Mutations in a minibinder against a transcriptional regulator

Target, a transcriptional regulator (possibly one domain of it): MRNADPETQRRILNRLKRARGQLDGVIAAVENGGSCRDVVTQLAAVSTALDRAGFTIVSNAMKYCITDPEETAKVEDGLTTEELEKLFLALS

Starting minibinder: MSEREEAKKELYEDMLDLLNEFRKKMKKESGGEGKAEEVEKAMAEFAKKSKDASLDELMKLAKDVAKELIKIAKQ

Predicted starting complex, target first:
């Protein structure tokens, strides 16, 4: 993400990488005959981790949009407040 | 501190930062004082509802407040 500072980018990447590792654990649990309860619980954790990553991404875009709307439109491929609303609906 | 509690703290702080940025922007806009007041009310409501929220509840609350901020900005 070109509008994210390096620290925000690292946070997003780390959350995505963590979710990927957690998903690998879910796959292994299914392969090894893990209980339905354990698999669903682990899968819910993956879903939550992805949701947190998505919120960080869109909230960062919101901060750029409100503080520098002209610059954000140029860099974020024309993101508007309407498009930000659509992005939050996609995460719902 | 547990991973869950740290996640809630991080989400809470991110949401407060977003709310503060919106409030500052609204106060600087010509005629934006009413919008700033709406943002301040959203900040107070977020703080109140977040005290006892689970991580999942806090995530939903944060998304709802972010949508409200967009509506306020569009007025």
């Amino acid at each position: 993400m070109r509008n994210a500072d390096p620290e925000t980018q690292r946070r997003i990447l780390n959350r995505l990488k963590r979710a990927r590792g957690q998903l690998d654990g879910v796959i292994a649990a299914v392969e090894n005959g893990g209980s339905c309860r354990d698999v669903v619980t682990q899968l819910a954790a993956v879903s939550t981790a992805l949701d947190r990553a998505g919120f960080t991404i869109v909230s960062n875009a919101m901060k750029y949009c409100i503080t520098d709307p002209e610059e954000t439109a140029k860099v974020e491929d024309g993101l508007t407040t309407e498009e930000l609303e659509k992005l939050f609906l996609a995460l719902s | 501190m547990s991973e869950r509690e740290e996640a809630k703290k991080e989400l809470y702080e991110d949401m407060l930062d977003l709310l503060n940025e919106f409030r500052k922007k609204m106060k600087k806009e010509s005629g934006g004082e009413g919008k700033a007041e709406e943002v301040e009310k959203a900040m107070a409501e977020f703080a109140k509802k977040s005290k006892d929220a689970s991580l999942d509840e806090l995530m939903k609350l944060a998304k709802d407040v972010a949508k409200e901020l967009i509506k306020i900005a569009k007025q």

All structures and effects on binding were predicted by computer, and none was measured.

1. The first variant changed the binder's glutamate 3 to aspartate, and predicted binding moved neither up nor down. In helix 1, Glu3 had formed a salt bridge with the target's Arg18, whereas the shorter aspartate made no lasting contact. That bridge apparently contributed little. The starting design remained the incumbent.

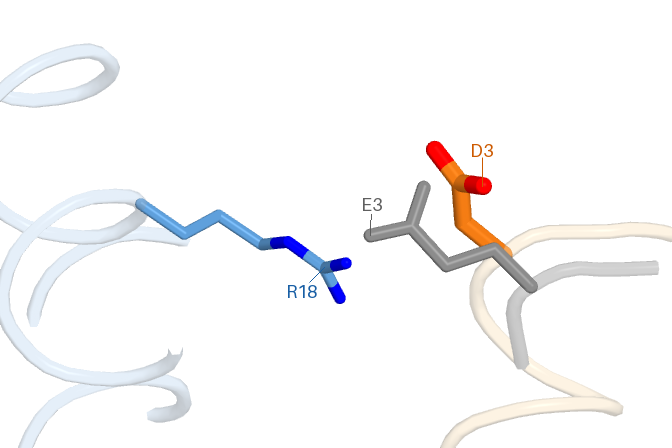
Glutamate 3 to aspartate beside the target's Arg18, with the old side chain gray, the new one orange and target residues blue. Here and below, any dashes link polar atoms that lie close in one sampled model; the text follows the consensus of the predictions, so the two can differ.

2. After mutation of aspartate 14 to glutamate, predicted affinity turned out higher. Asp14, in helix 1, had paired with the target's Arg11; Glu14 paired with its Arg15 and hydrogen-bonded to its Thr56. The target's Phe55 also gained contact with the binder's Met15 while losing its Met59. An extra methylene probably brought the same negative charge within reach of better partners. This variant became the incumbent.

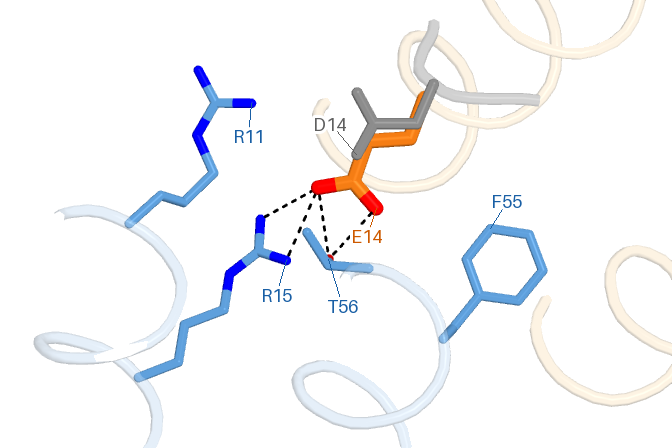
Aspartate 14 to glutamate, with the target's Arg11, Arg15, Phe55 and Thr56.

3. Glutamate 21 to threonine was modeled next, and it appeared to enhance binding. Both side chains lay against the target's Lys63 from helix 1, so the direct contact did not explain the gain. Elsewhere, the binder's Glu14 settled against the target's Thr56, and the binder's Met26 met the target's Ile66, suggesting a small adjustment in how the helix sat. Thr21 was carried forward.

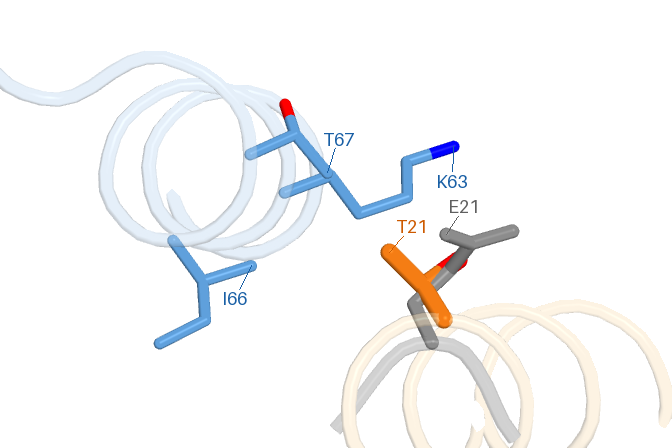
Glutamate 21 to threonine, with the target's Lys63, Ile66 and Thr67.

4. The glutamate 14 to lysine variant was predicted to be a far weaker binder than the incumbent. In the incumbent, Glu14 formed salt bridges with the target's Arg11, Arg15 and Arg52, as well as the hydrogen bond to Thr56. Lysine lost all of these and merely rested against the target's Phe55. The likely cause was the charge reversal, since a cluster of arginines attracts a carboxylate and repels an amine. Glu14 was retained.

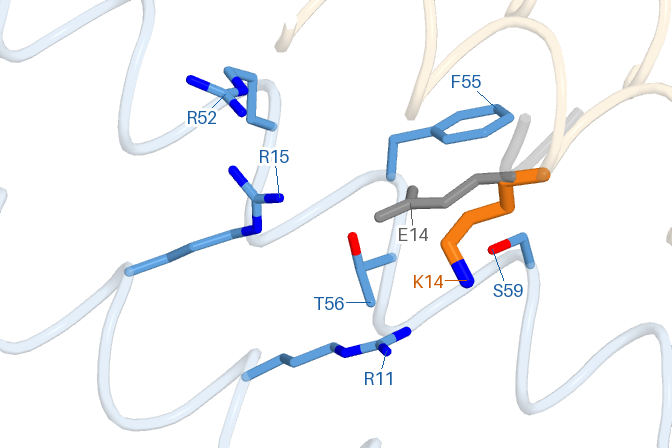
Glutamate 14 to lysine, with the target's Arg11, Arg15, Arg52, Phe55 and Thr56.

5. When threonine 21 to alanine and leucine 69 to glutamine were introduced together, predicted binding weakened. Ala21 only grazed the target's Lys63, Ile66 and Thr67. In helix 3, Leu69 had brushed the target's Met62, and Gln69 found no regular partner. The salt bridge from the binder's Asp17 to the target's Lys63 also disappeared. Both mutations removed nonpolar surface, but their effects could not be separated, and neither was kept.

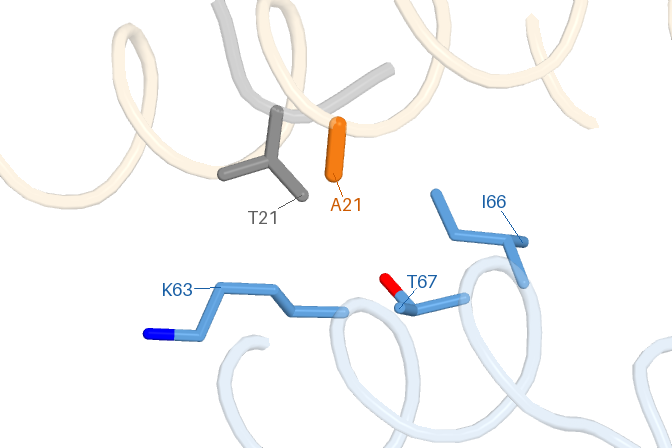
Threonine 21 to alanine, with the target's Lys63, Ile66 and Thr67.

6. Mutation of isoleucine 70 to phenylalanine sent predicted binding upward. From helix 3, both residues touched the same largely nonpolar patch of the target: Met62, Thr81, Leu84, Glu85 and Phe88. The broad aromatic ring presumably filled it more completely. New contacts also joined the binder's Leu18, Lys25 and Lys67 to the target's Ser59, Thr67 and Leu89, respectively. The Phe70 variant became the incumbent.

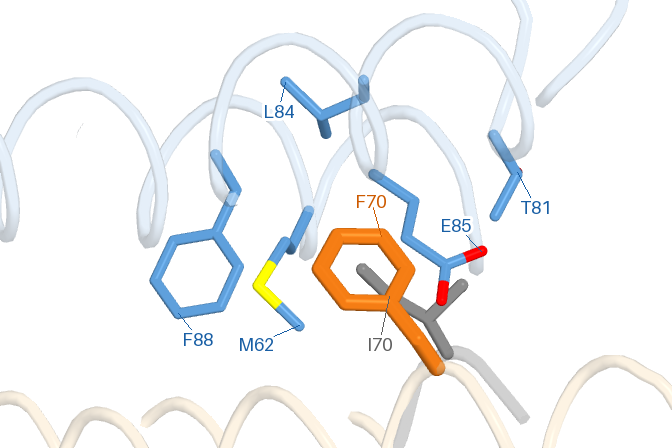
Isoleucine 70 to phenylalanine, with the target's Met62, Thr81, Leu84, Glu85 and Phe88.

7. Predicted affinity following methionine 59 to leucine was essentially unchanged. Either side chain, projecting from helix 3, lay against the target's Asp51 and Arg52, although the binder's Lys25 lost touch with the target's Thr67 in the variant. One uncharged, nonpolar residue seemed able to replace another of similar size here. The incumbent kept Met59.

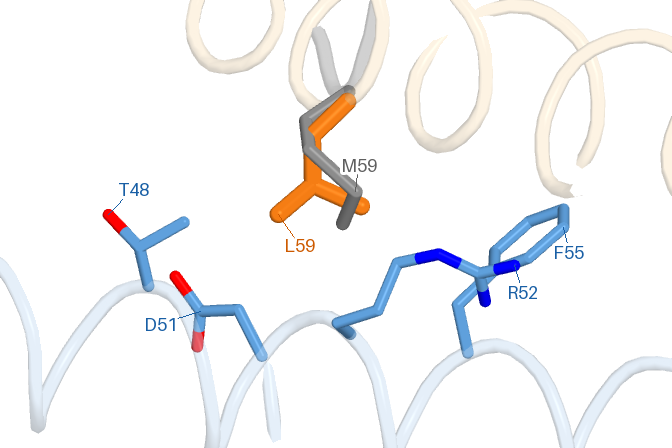
Methionine 59 to leucine, with the target's Thr48, Asp51, Arg52 and Phe55.

8. Modeled together, phenylalanine 22 to alanine and phenylalanine 70 to methionine appeared to impair binding severely. In helix 1, Phe22 had covered the target's Met62 and Ile66, while alanine reached only Ile66. Met70 kept contact with the target's Met62, Thr81 and Glu85 but lost Leu84 and Phe88. Removing both rings probably left the nonpolar surface around Met62 poorly covered, though this variant could not apportion the loss. Both phenylalanines stayed.

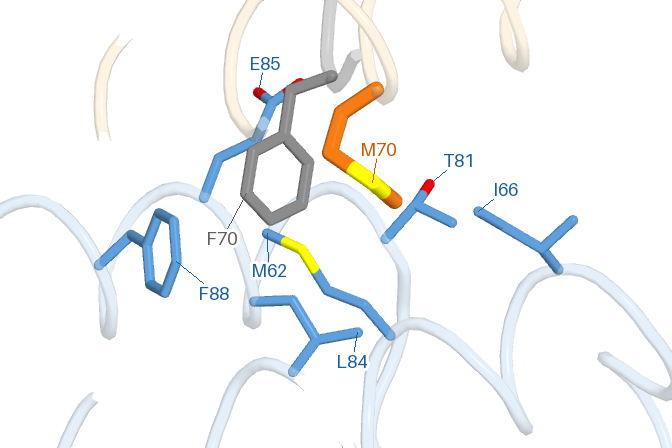
Phenylalanine 70 to methionine, with the target's Met62, Ile66, Thr81, Leu84, Glu85 and Phe88.

9. The variant with the binder's lysine 63 changed to phenylalanine was about equal to the incumbent in predicted binding. This helix 3 lysine had formed a salt bridge with the target's Asp51 and leaned on its Phe88. The ring gave up the bridge and met the target's Phe55, Phe88 and Ser92. Added nonpolar contact may have offset the lost charge pair. The incumbent stood.

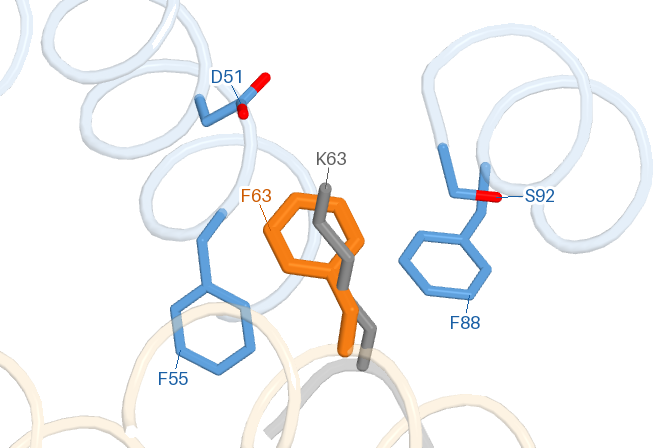
Lysine 63 to phenylalanine, with the target's Asp51, Phe55, Phe88 and Ser92.

10. With alanine 66 changed to methionine, predicted binding stayed about the same. Ala66, in helix 3, had touched the target's Met62 and Phe88. Methionine kept Phe88 and extended to Phe55, Val58 and Ser59, but lost Met62; the binder's Met26 also parted from the target's Ile66. There seemed to be room for a longer side chain, though reaching more residues brought no benefit in itself. The mutation was not adopted.

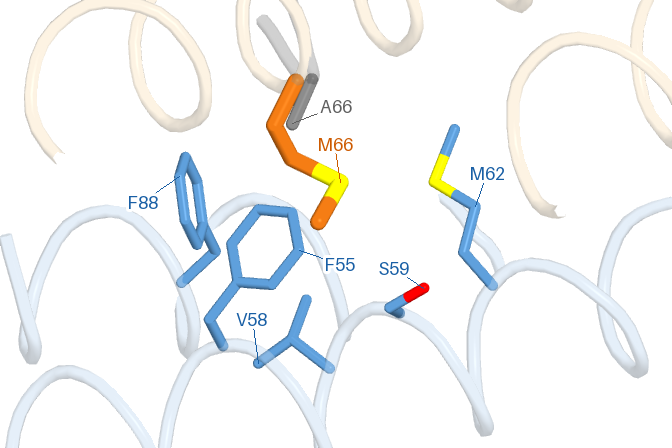
Alanine 66 to methionine, with the target's Phe55, Val58, Ser59, Met62 and Phe88.

11. For threonine 21 to isoleucine combined with phenylalanine 22 to alanine, the predicted direction of binding was downward. Ile21 lay against the target's Lys63 as threonine had, while Ala22 again failed to reach the target's Met62. Farther along helix 1, the binder's Leu11 and Glu14 lost their contacts with the target's Arg52. The missing ring was a plausible cause, but neither mutation was tested alone. Both were discarded.

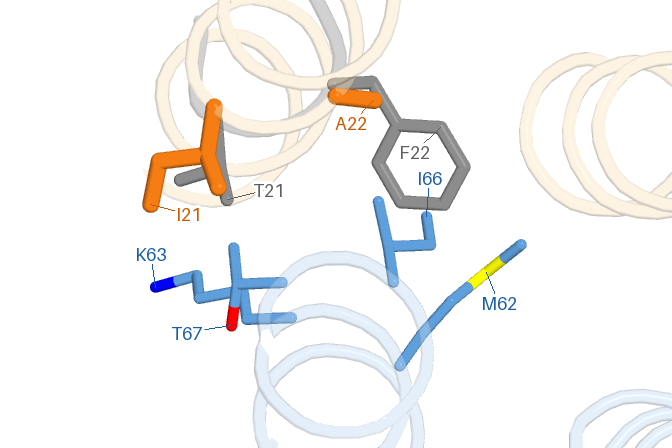
Threonine 21 to isoleucine and phenylalanine 22 to alanine, with the target's Met62, Lys63, Ile66 and Thr67.

12. Following lysine 63 to phenylalanine together with alanine 66 to glutamine, predicted affinity came out higher. Phe63 lay against the target's Asp51 and Phe55, replacing the lysine's salt bridge. Gln66 preserved alanine's contacts with the target's Met62 and Phe88, and it both touched Phe55 and hydrogen-bonded to that residue's backbone. The binder's Phe70 also reached the target's Val58, although Glu14 lost its bridge to the target's Arg52. Because Phe63 alone had been neutral, the gain seemed to require glutamine, either by itself or in cooperation with the ring. Both mutations entered the incumbent.

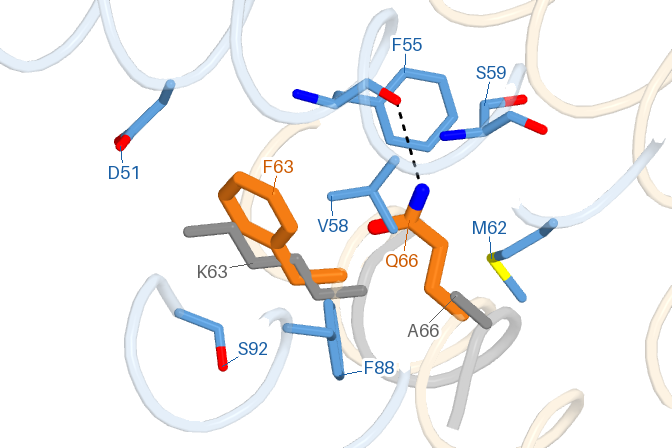
Alanine 66 to glutamine and lysine 63 to phenylalanine, with the target's Asp51, Phe55, Met62 and Phe88.

13. The next model combined methionine 59 to glutamine with glutamine 66 to isoleucine, and binding appeared to be impaired. Gln59 stayed against the target's Asp51 but lost Arg52. Ile66 kept glutamine's nonpolar contacts and added the target's Val58, yet its hydrocarbon side chain could not hydrogen-bond to the Phe55 backbone. Either loss might have mattered, and the incumbent was unchanged.

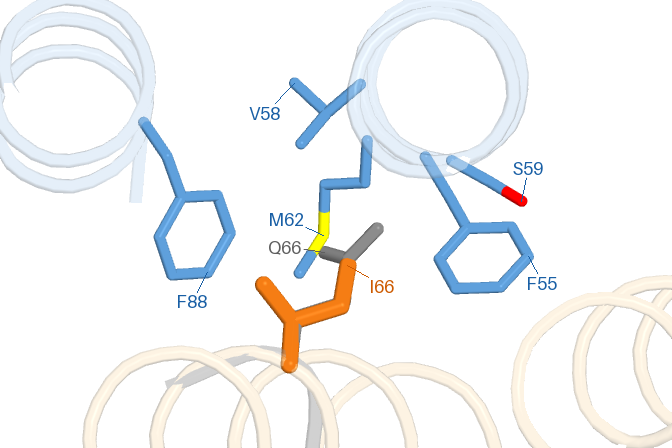
Glutamine 66 to isoleucine, with the target's Phe55, Val58, Ser59, Met62 and Phe88.

14. The glutamine 66 to tyrosine variant was a much weaker binder than the incumbent in the prediction. Locally it looked well connected: tyrosine hydrogen-bonded to the target's backbone at Phe55 and Ser59 and touched Val58, Met62 and Phe88. However, the binder's Leu11, Glu14 and Met15 all lost contact with the target's Phe55. The bulky, rigid ring may have disturbed the fit of helix 1 against that residue, at a cost its own contacts could not repay. Gln66 was retained.

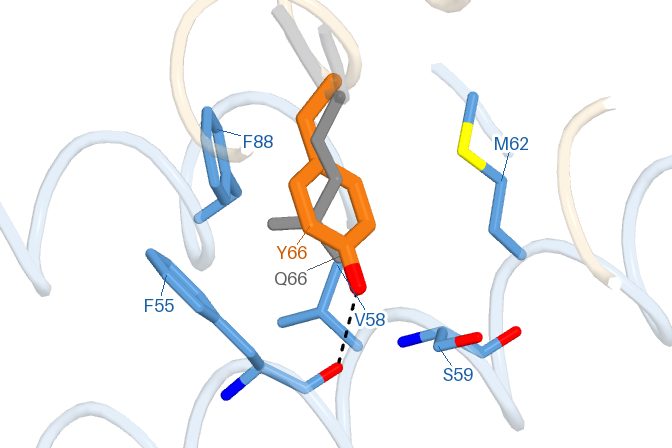
Glutamine 66 to tyrosine, with the target's Phe55, Val58, Ser59, Met62 and Phe88.

15. When phenylalanine 70 to methionine was introduced alone, predicted binding weakened sharply. Methionine still touched the target's Met62, Leu84, Glu85 and Phe88, but no longer Val58 or Thr81. A slender, flexible chain probably filled the patch less well than the ring, consistent with phenylalanine's earlier advantage over isoleucine. This mutation might therefore have accounted for much of the loss in variant 8. Phe70 stayed.

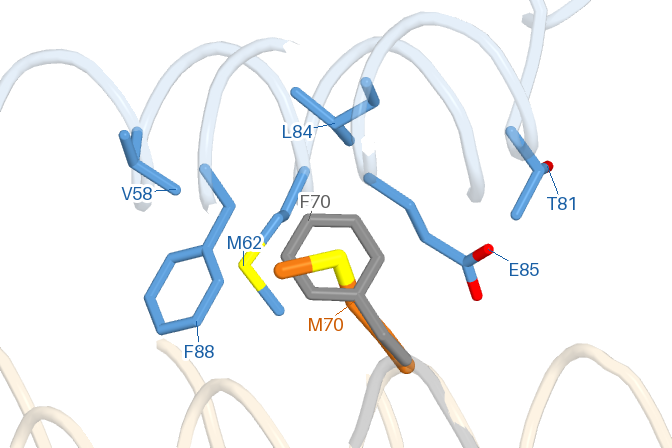
Phenylalanine 70 to methionine, with the target's Val58, Met62, Thr81, Leu84, Glu85 and Phe88.

16. Glutamate 10 to arginine, paired with methionine 59 to arginine, moved predicted binding steeply downward. Glu10, in helix 1, had formed salt bridges with the target's Arg11, Arg15 and Arg52; Arg10 lost them and placed a positive charge near Arg11. Arg59 likewise sat close to the target's Arg52 and lost contact with Asp51. The hydrogen bond from the binder's Gln66 also vanished. Repulsion was a likely cause, as with lysine at position 14, though the share of each mutation was unknown. Neither was kept.

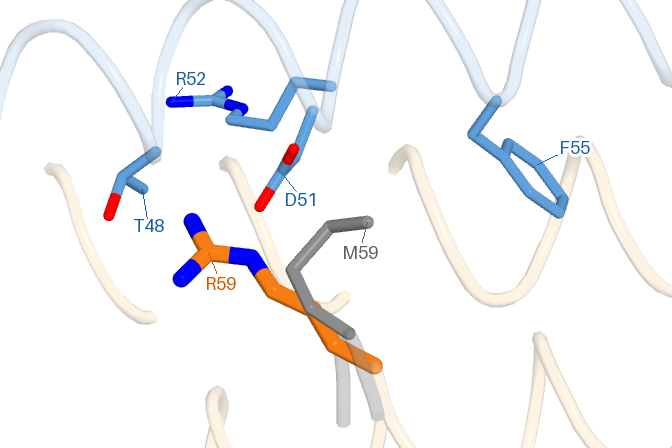
Methionine 59 to arginine, with the target's Thr48, Asp51, Arg52 and Phe55.

17. Predicted affinity following leucine 18 to valine turned out lower. Both helix 1 residues touched the target's Ser59, Met62 and Lys63, but in the variant the binder's Glu14 and Gln66 lost contact with the target's Phe55, including the backbone hydrogen bond. The shorter, branched valine may have altered how the helices sat on the target. Leu18 was retained.

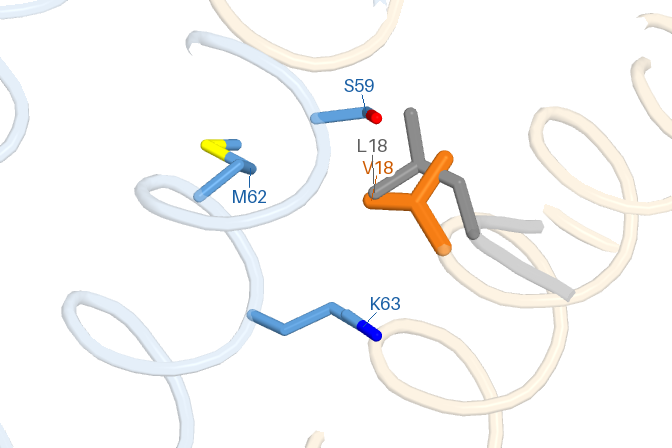
Leucine 18 to valine, with the target's Ser59, Met62 and Lys63.

The best design overall was variant 12, which carried aspartate 14 to glutamate, glutamate 21 to threonine, lysine 63 to phenylalanine, alanine 66 to glutamine and isoleucine 70 to phenylalanine. It was predicted to bind far better than the starting design, and its interface was modeled with confidence.

Final sequence: MSEREEAKKELYEEMLDLLNTFRKKMKKESGGEGKAEEVEKAMAEFAKKSKDASLDELMKLAFDVQKELFKIAKQ

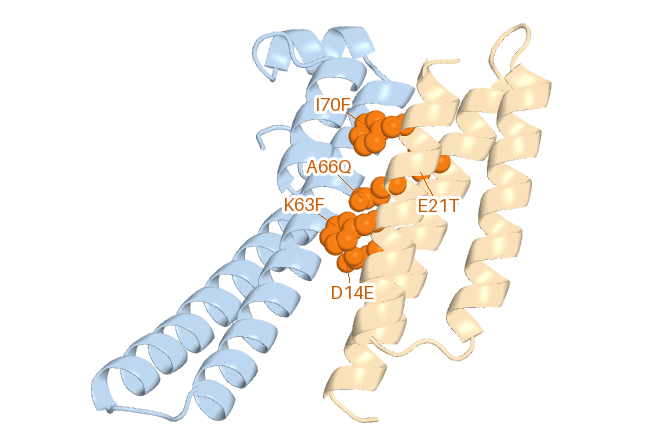
The final complex, with the target pale blue, the binder pale orange and the side chains that differ from the start shown as orange spheres.

The predictions favored a binder that met this target's arginine cluster with acid and its nonpolar surface with well-fitted hydrophobic side chains. Glutamates at binder positions 10 and 14 faced the target's Arg11, Arg15 and Arg52, with glutamate preferred to aspartate at 14. Phenylalanine at binder position 70 best suited the patch formed by the target's Met62, Leu84 and Phe88. Along helix 1, the favored design had leucine at 18, threonine at 21 and phenylalanine at 22, although the last was only ever replaced alongside another mutation. Around the target's Phe55, the predictions favored the binder's Gln66, slim and able to hydrogen-bond to the backbone, in company with Phe63. Binder position 59 accepted methionine or leucine, and the salt bridge from position 3 appeared dispensable. The features to avoid, by the same predictions, were positive charge facing the arginines, methionine at 70, valine at 18, and a residue as bulky as tyrosine at 66, which gained contacts of its own while helix 1 lost its hold on the target's Phe55.